User: The target is a bacterial lipoyl-binding domain-containing protein: MATDILLPKIGFSMTEAQIAEWLAEDGAQVEEGQPLYLLEADKSANEVESPASGTLRIIAQPGETYEVGTVLGTIE

The starting nanobody, numbered sequentially like the target, is: QLQLVESGGGLVQAGGSMRLSCAASGSIRDVGTGWHRQAPGKQRELVAAIIIGVTQYDDSVKGRFTISRDNTKNTVYLQMNSLKVEDTAVYYCARLDVATLEPDYWGQGTQVTVSS

Predicted complex (target, then binder):
């Protein structure tokens, strides 16, 4: 089964955040704990890790803002 | 089923240091893990969290407490420095939903007592 990459609540009052960039290519093999994307929230950029090992499928686009809990991609 | 077991609490003098451990029976990399504390007569409050590699702290402990993770042992630590009497509480490890920060599983708690 695929693992969903959910936009995490990384600030106590955070409701949305922007994807600044992905740190791996669509279709790449990624490992659990590997830095996967930069998430920009409240003027801070945060490196978020991959939640699983597998093939990355990117859904969310850099420069776009998404609500917390949005599926940003999957690890297959 | 997940189990979270806290250890490391006890009695410490004000200004001292203590490290708490939270051992998990399974992987905790893909979830959030938080340390909450509950002082007598108060509500349980989140003081530190690690969410998929990103750390957060309540303002009251920022600069004094450090949360860290050892993925090879499925263990999360809370290093507490410059302890104050106000830090006296039962400290609980909890699994946190990454999208809401709501705890969905709690450990048993470990008592930390800071004496002046």
């Amino acid at each position: 089964m695929a693992t969903d990459i959910l936009l995490p609540k990384i600030g106590f009052s955070m409701t949305e955040a922007q994807i600044a960039e992905w740190l791996a290519e669509d279709g790449a093999q990624v490992e659990e704990g590997q830095p996967l994307y930069l998430l920009e929230a409240d003027k801070s950029a945060n490196e978020v890790e991959s939640p699983a090992s597998g093939t990355l499928r990117i859904i969310a686009q850099p420069g776009e803002t998404y609500e917390v809990g949005t599926v940003l991609g999957t690890i297959e | 089923q997940l189990q979270l077991v806290e250890s490391g609490g006890g009695l410490v003098q004000a200004g001292g240091s203590m490290r708490l451990s939270c051992a998990a029976s399974g992987s905790i990399r893909d979830v959030g893990t938080g340390w909450h504390r509950q002082a007598p007569g108060k509500q349980r409050e989140l003081v530190a969290a690690i969410i998929i590699g990103v750390t957060q702290y309540d303002d009251s402990v920022k600069g004094r407490f450090t949360i860290s993770r050892d993925n090879t042992k499925n263990t999360v630590y809370l290093q507490m420095n410059s302890l104050k009497v106000e830090d006296t509480a039962v400290y609980y490890c909890a699994r946190l939903d990454v999208a809401t920060l709501e705890p969905d599983y709690w450990g048993q708690g470990t008592q930390v007592t800071v004496s002046s």

All structures and binding effects here are computed predictions, untested by experiment. Would the binder edits V98I and A99L strengthen its grip?

Reply: Yes, they are predicted to strengthen it, and this candidate becomes the current lead. In CDR3, I98 keeps valine's backbone hydrogen bond with target K9 and adds contact with target P8. L99 rests against target V68, which alanine only grazed. Larger nonpolar side chains may fill this surface better, though neither edit can be credited alone.

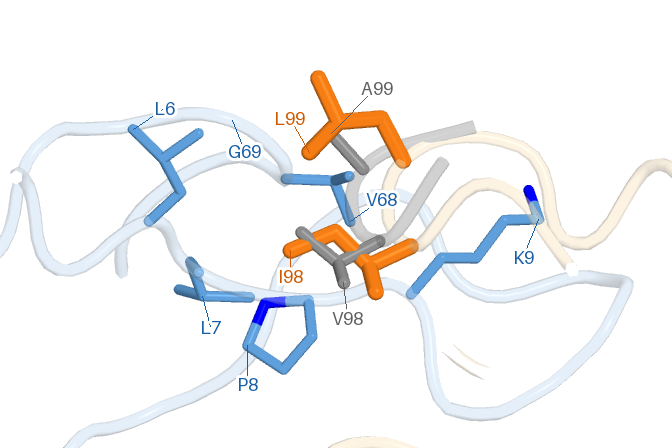
V98I and A99L beside target P8, K9 and V68, with old side chains gray, new ones orange and target residues blue. Each close-up shows one of several predicted models, with close polar atoms joined by dashes; a bond that most other predictions lack is treated as absent in the text.

User: How would binding shift if the binder took on G53R and L101Y?

Reply: It is predicted to weaken sharply. In the current lead, G53 in CDR2 skims target E47 and E49, while L101 in CDR3 lies against target K9, G11 and F12. The candidate cannot be placed reliably, so crowding by the larger side chains is only a guess.

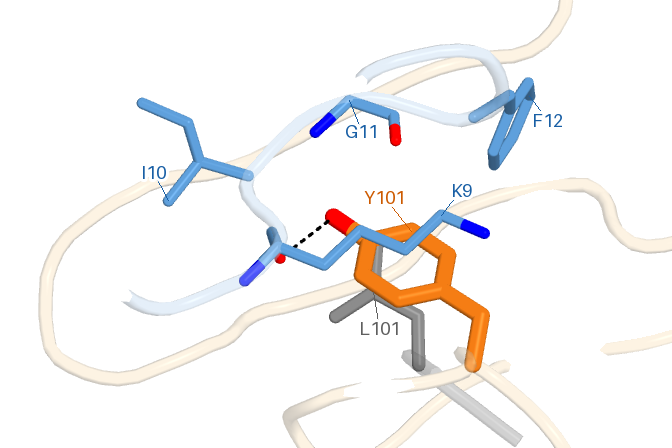
L101Y beside target K9, I10, G11 and F12.

User: After T100D, does the binder bind more or less avidly?

Reply: Apparently neither; predicted binding is about the same, and T100 stays. Both side chains only brush target K9, so the added negative charge seems to gain little from that lysine.

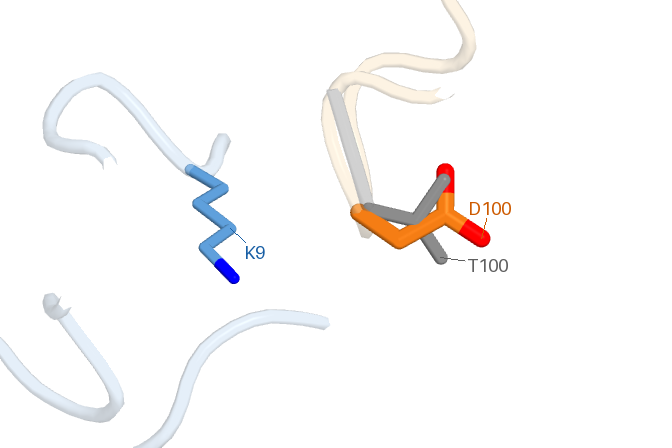
T100D beside target K9.

User: If we make I98E and L101D, do we lose affinity?

Reply: Yes, predicted affinity falls steeply. I98 meets target P8 and L101 meets target K9, G11 and F12, but no trustworthy arrangement emerges for their replacements. Carboxylates are costly to take out of water and probably suit the proline and phenylalanine rings poorly.

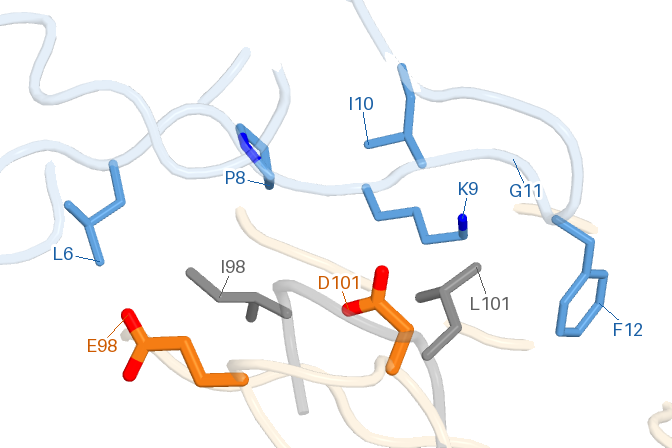
I98E and L101D laid onto the current lead's pose, near target P8, K9 and F12.

User: Should L99T go into the affinity-maturation round?

Reply: It is optional; modelled binding seems unaffected, and the current lead keeps L99. Threonine trades leucine's contact with target V68 for target L6 and G69, while CDR2 contacts shuffle. Its small, branched side chain may find an equivalent fit.

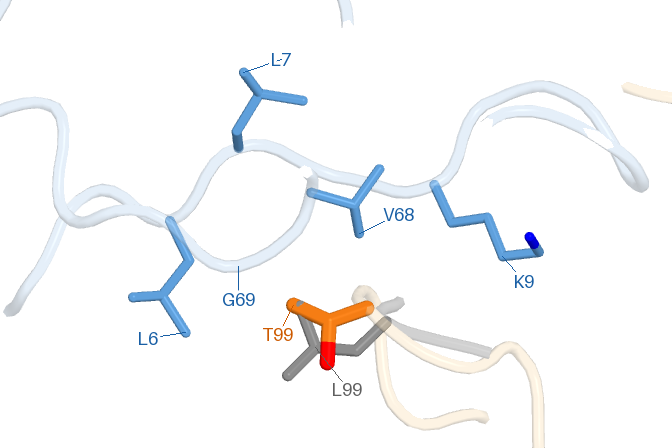
L99T beside target L6, V68 and G69.

User: Would V54A with Q56K strengthen how the binder grips the target?

Reply: No, the predicted grip weakens. V54 nestles among target I10, N46 and V48, a patch alanine hardly reaches. K56 touches target F12 but lacks glutamine's hydrogen bond to the target I10 backbone. Target E49 also loses its backbone bond with binder I52 and its salt bridge with binder R69, though binder R29 forms a new bridge. Either edit could be responsible.

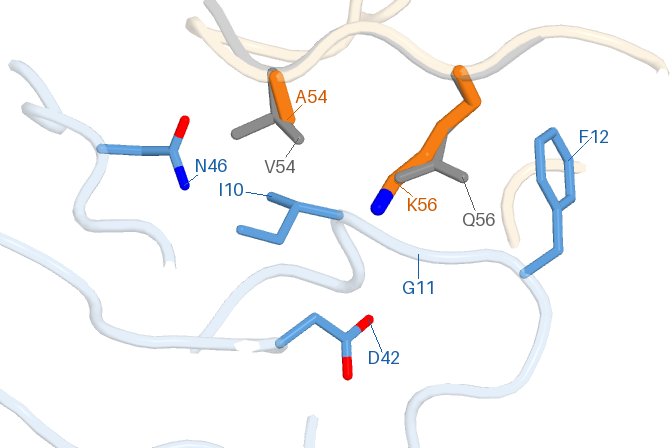
V54A and Q56K near target I10, F12 and N46, with the old binder laid onto the new pose.

User: How would binding shift with L99S?

Reply: It would be expected to weaken. Leucine leans on target V68, whereas serine makes only glancing contact there and at target L6, K9 and G69. Since threonine is tolerated, the likely problem is too little nonpolar surface rather than the hydroxyl itself.

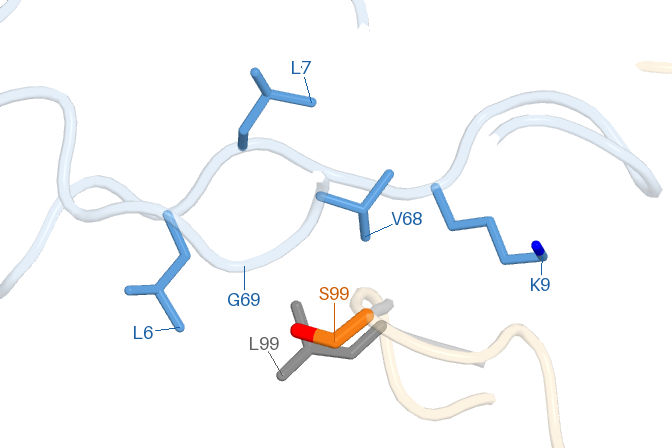
L99S beside target L6, K9, V68 and G69.

User: After D30I, is binding more or less avid?

Reply: Neither, by prediction, so the current lead stands. In CDR1, D30 scarcely reaches target P51, and isoleucine finds no consistent partner. Elsewhere, binder I52 gains target P8 while binder I51 and R69 lose target I10 and E49 respectively, with no apparent net effect.

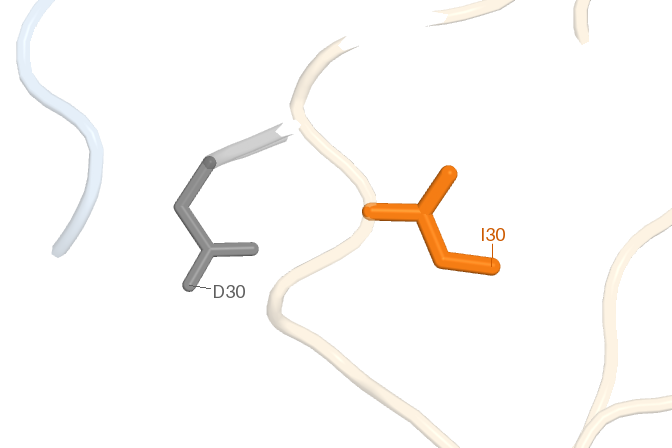
D30I, with the old binder laid onto the new pose.

User: If we make V54I, do we lose affinity?

Reply: Yes, computed affinity falls. Isoleucine keeps valine's contacts with target I10 and N46 but loses target V48. Target E49 again gives up its backbone bond with binder I52 and switches its salt bridge from binder R69 to R29. The extra carbon may nudge CDR2 out of alignment with this target strand.

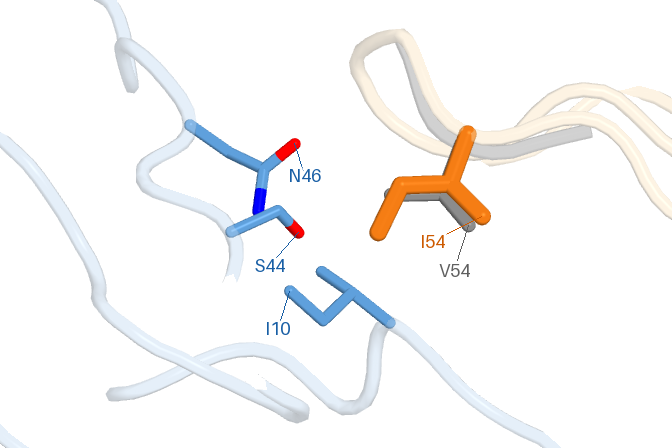
V54I near target I10, S44 and N46, with the old binder laid onto the new pose.

User: Should G53I and V54L go into affinity maturation?

Reply: No; they are predicted to undermine binding severely. G53 lies close to target E47 and E49, and V54 fits against target I10, N46 and V48. No dependable complex emerges after the edits, but this part of CDR2 may lack room for bulk, or need glycine's backbone freedom.

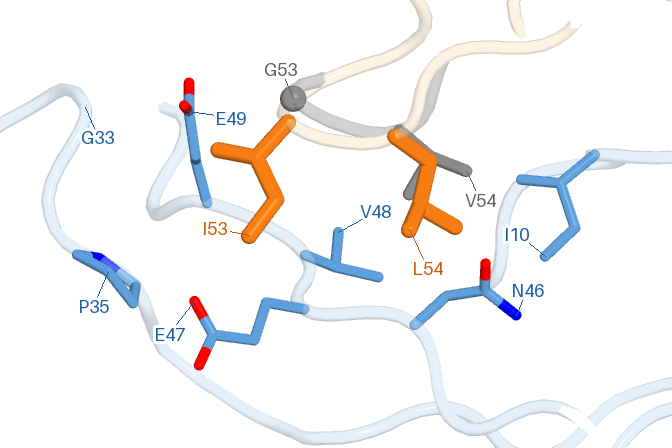
G53I and V54L laid onto the current lead's pose, near target I10 and N46 through E49.

User: Would I52F strengthen the grip?

Reply: Yes, modelled binding strengthens, making this the current lead. F52 preserves isoleucine's contacts with target V48 and E49, including the backbone bond, and also reaches target P8 and P51. Aromatic rings sit well against prolines, which may outweigh binder R29 losing its salt bridge to target E32 and binder I98 losing target P8.

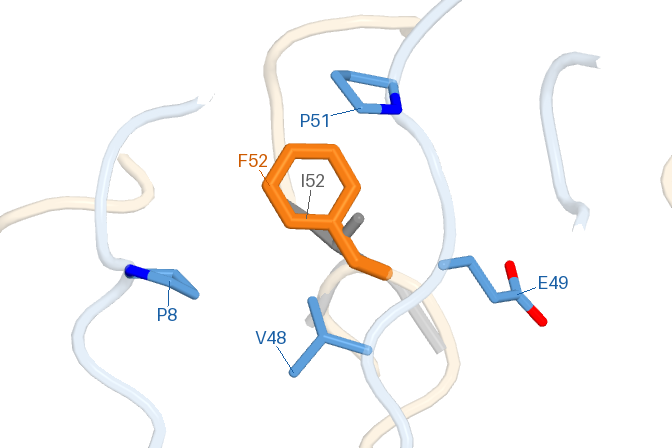
I52F beside target P8, V48, E49 and P51.

User: How would binding shift if the binder took on I98Y?

Reply: It is predicted to strengthen, and Y98 is carried forward. In the current lead, I98 contacts target L6; tyrosine lies against target P8 instead, keeping the backbone bond to target K9. Another pairing of aromatic ring and proline plausibly explains the gain.

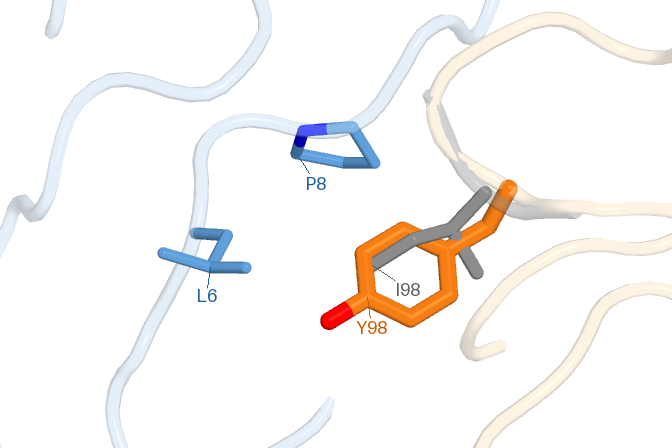
I98Y beside target L6 and P8.

User: After F52L and Y98F, does it bind more or less avidly?

Reply: Less avidly, the prediction suggests. Both backbone bonds survive, and L52 still meets target P8, V48 and P51, though it fits less closely against target E49. F98 keeps target P8 and adds target L6. Losing the ring at 52 or the hydroxyl at 98 might matter, but the contacts don't settle which.

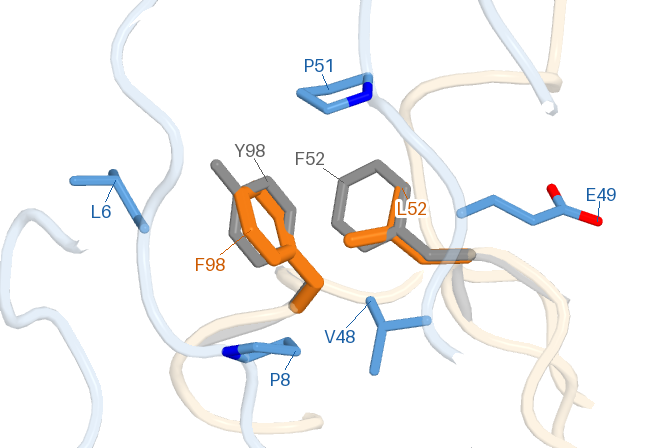
F52L and Y98F beside target L6, P8, V48, E49 and P51.

User: If we make T100V and L101I, do we lose affinity?

Reply: Yes, affinity is expected to drop. V100 remains at the fringe of target K9, like threonine. I101 retains leucine's contacts with target K9 and F12 and adds target G11, while binder Q56 loses target F12. Branching nearer the backbone might disturb that fit, though the cause is unclear.

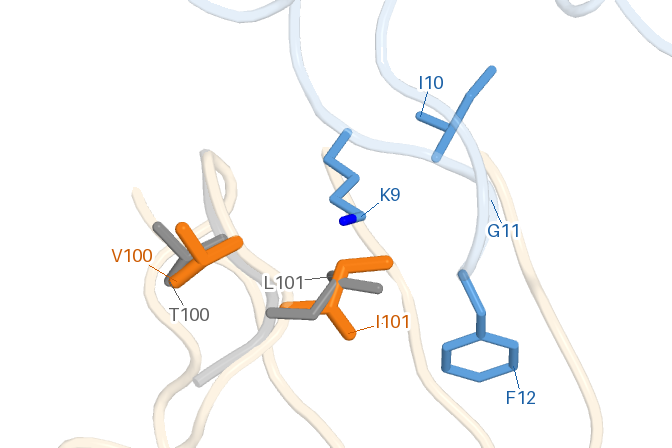
T100V and L101I beside target K9, I10, G11 and F12.

User: Should I51V and T55A go into the maturation round?

Reply: Yes; they boost predicted binding, and both join the current lead. V51 settles against target P8, which I51 only brushed. Neither threonine nor alanine at 55 engages the target consistently. CDR2 may seat better with smaller side chains, but the edits' contributions can't be separated.

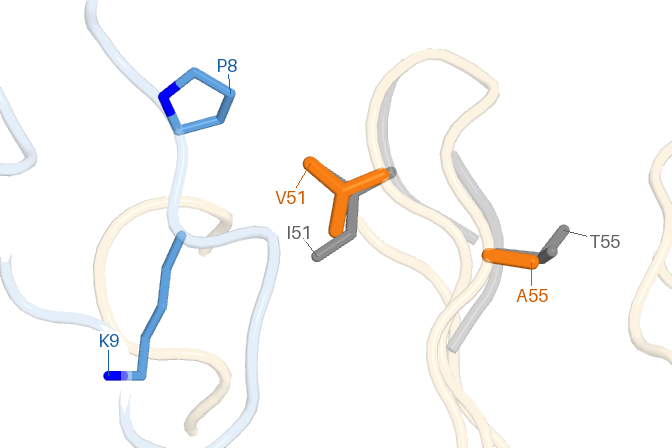
I51V and T55A with target P8 and K9.

User: Would I28G with Y98I tighten the grip?

Reply: No, the computed grip loosens. Binder position 28 has no lasting target contact either way. I98 keeps the backbone bond to target K9 but loses tyrosine's contact with target P8, and binder R69 loses its salt bridge to target E49. That fits the earlier preference for tyrosine, although glycine could also destabilize CDR1.

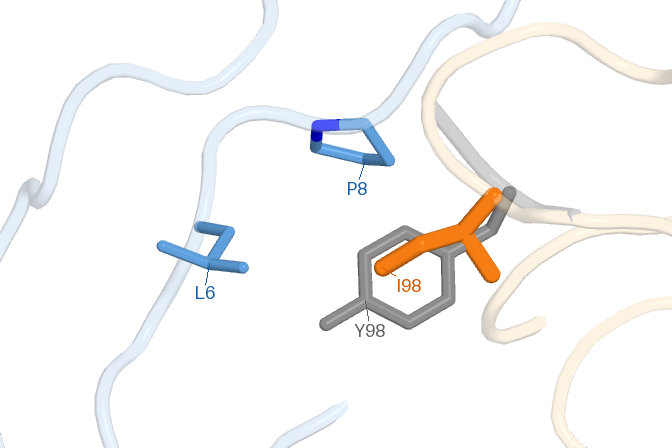
Y98I beside target L6 and P8.

User: How would binding shift with L99H?

Reply: It is predicted to weaken greatly. Leucine touches target L6 and V68; histidine keeps L6 and exchanges V68 for target G69. Binder Y98 even gains a hydrogen bond to the target L6 backbone, so the contacts don't explain so large a loss. Burying a polar ring here may be costly.

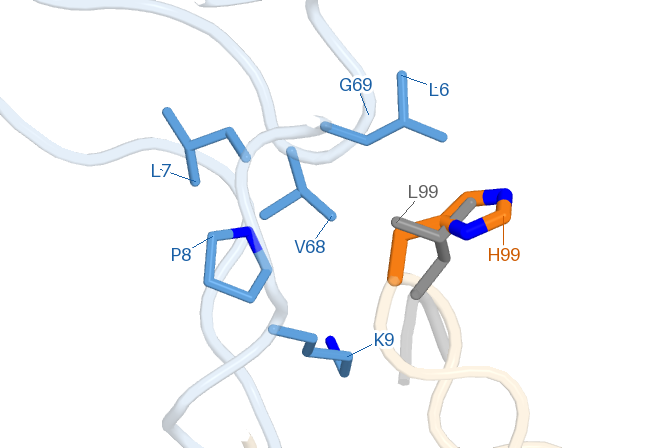
L99H beside target L6, V68 and G69.

User: After D30I and G32A, is binding more or less avid?

Reply: More avid, by prediction, and this candidate becomes the current lead. Neither CDR1 position holds a target contact before or after, but binder V51 now reaches target I10. D30I alone was neutral in an earlier lead, hinting that G32A or the combination helps indirectly, perhaps by steadying the loop.

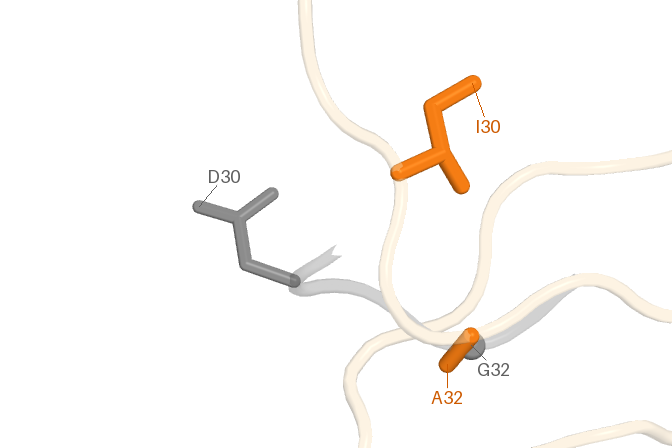
D30I and G32A, with the old binder laid onto the new pose.

User: Which candidate is best overall?

Reply: The current lead, carrying D30I, G32A, I51V, I52F, T55A, V98Y and A99L, is predicted to bind far better than the start, with a confidently modelled interface. Its sequence is: QLQLVESGGGLVQAGGSMRLSCAASGSIRIVATGWHRQAPGKQRELVAAIVFGVAQYDDSVKGRFTISRDNTKNTVYLQMNSLKVEDTAVYYCARLDYLTLEPDYWGQGTQVTVSS

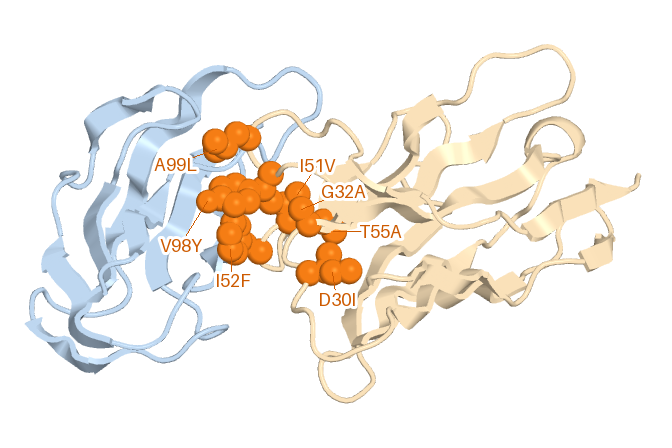
The final complex, with the target pale blue, the binder pale orange and side chains that differ from the start as orange spheres.

User: What does this target want from a binder?

Reply: The predictions favor backbone hydrogen bonds surrounded by well-fitted nonpolar contact. Binder positions 52 and 98 bond to target E49 and K9 respectively, and do best as aromatics: F52 against target P8, V48 and P51, and Y98 against target P8.

Around them, the favored binder has compact valines at 51 and 54 against target I10, glycine at 53, and Q56 along target I10 through F12. Binder L99 covers target L6, with threonine tolerated in an earlier lead, and binder L46 and L101 meet target F12. Salt bridges link binder R29 to target E32 and binder R69 to target E49.

The predictions argue against added bulk around binder 53 and 54, V54A combined with Q56K, paired acidic residues at 98 and 101, T100V combined with L101I, and serine or especially histidine at 99.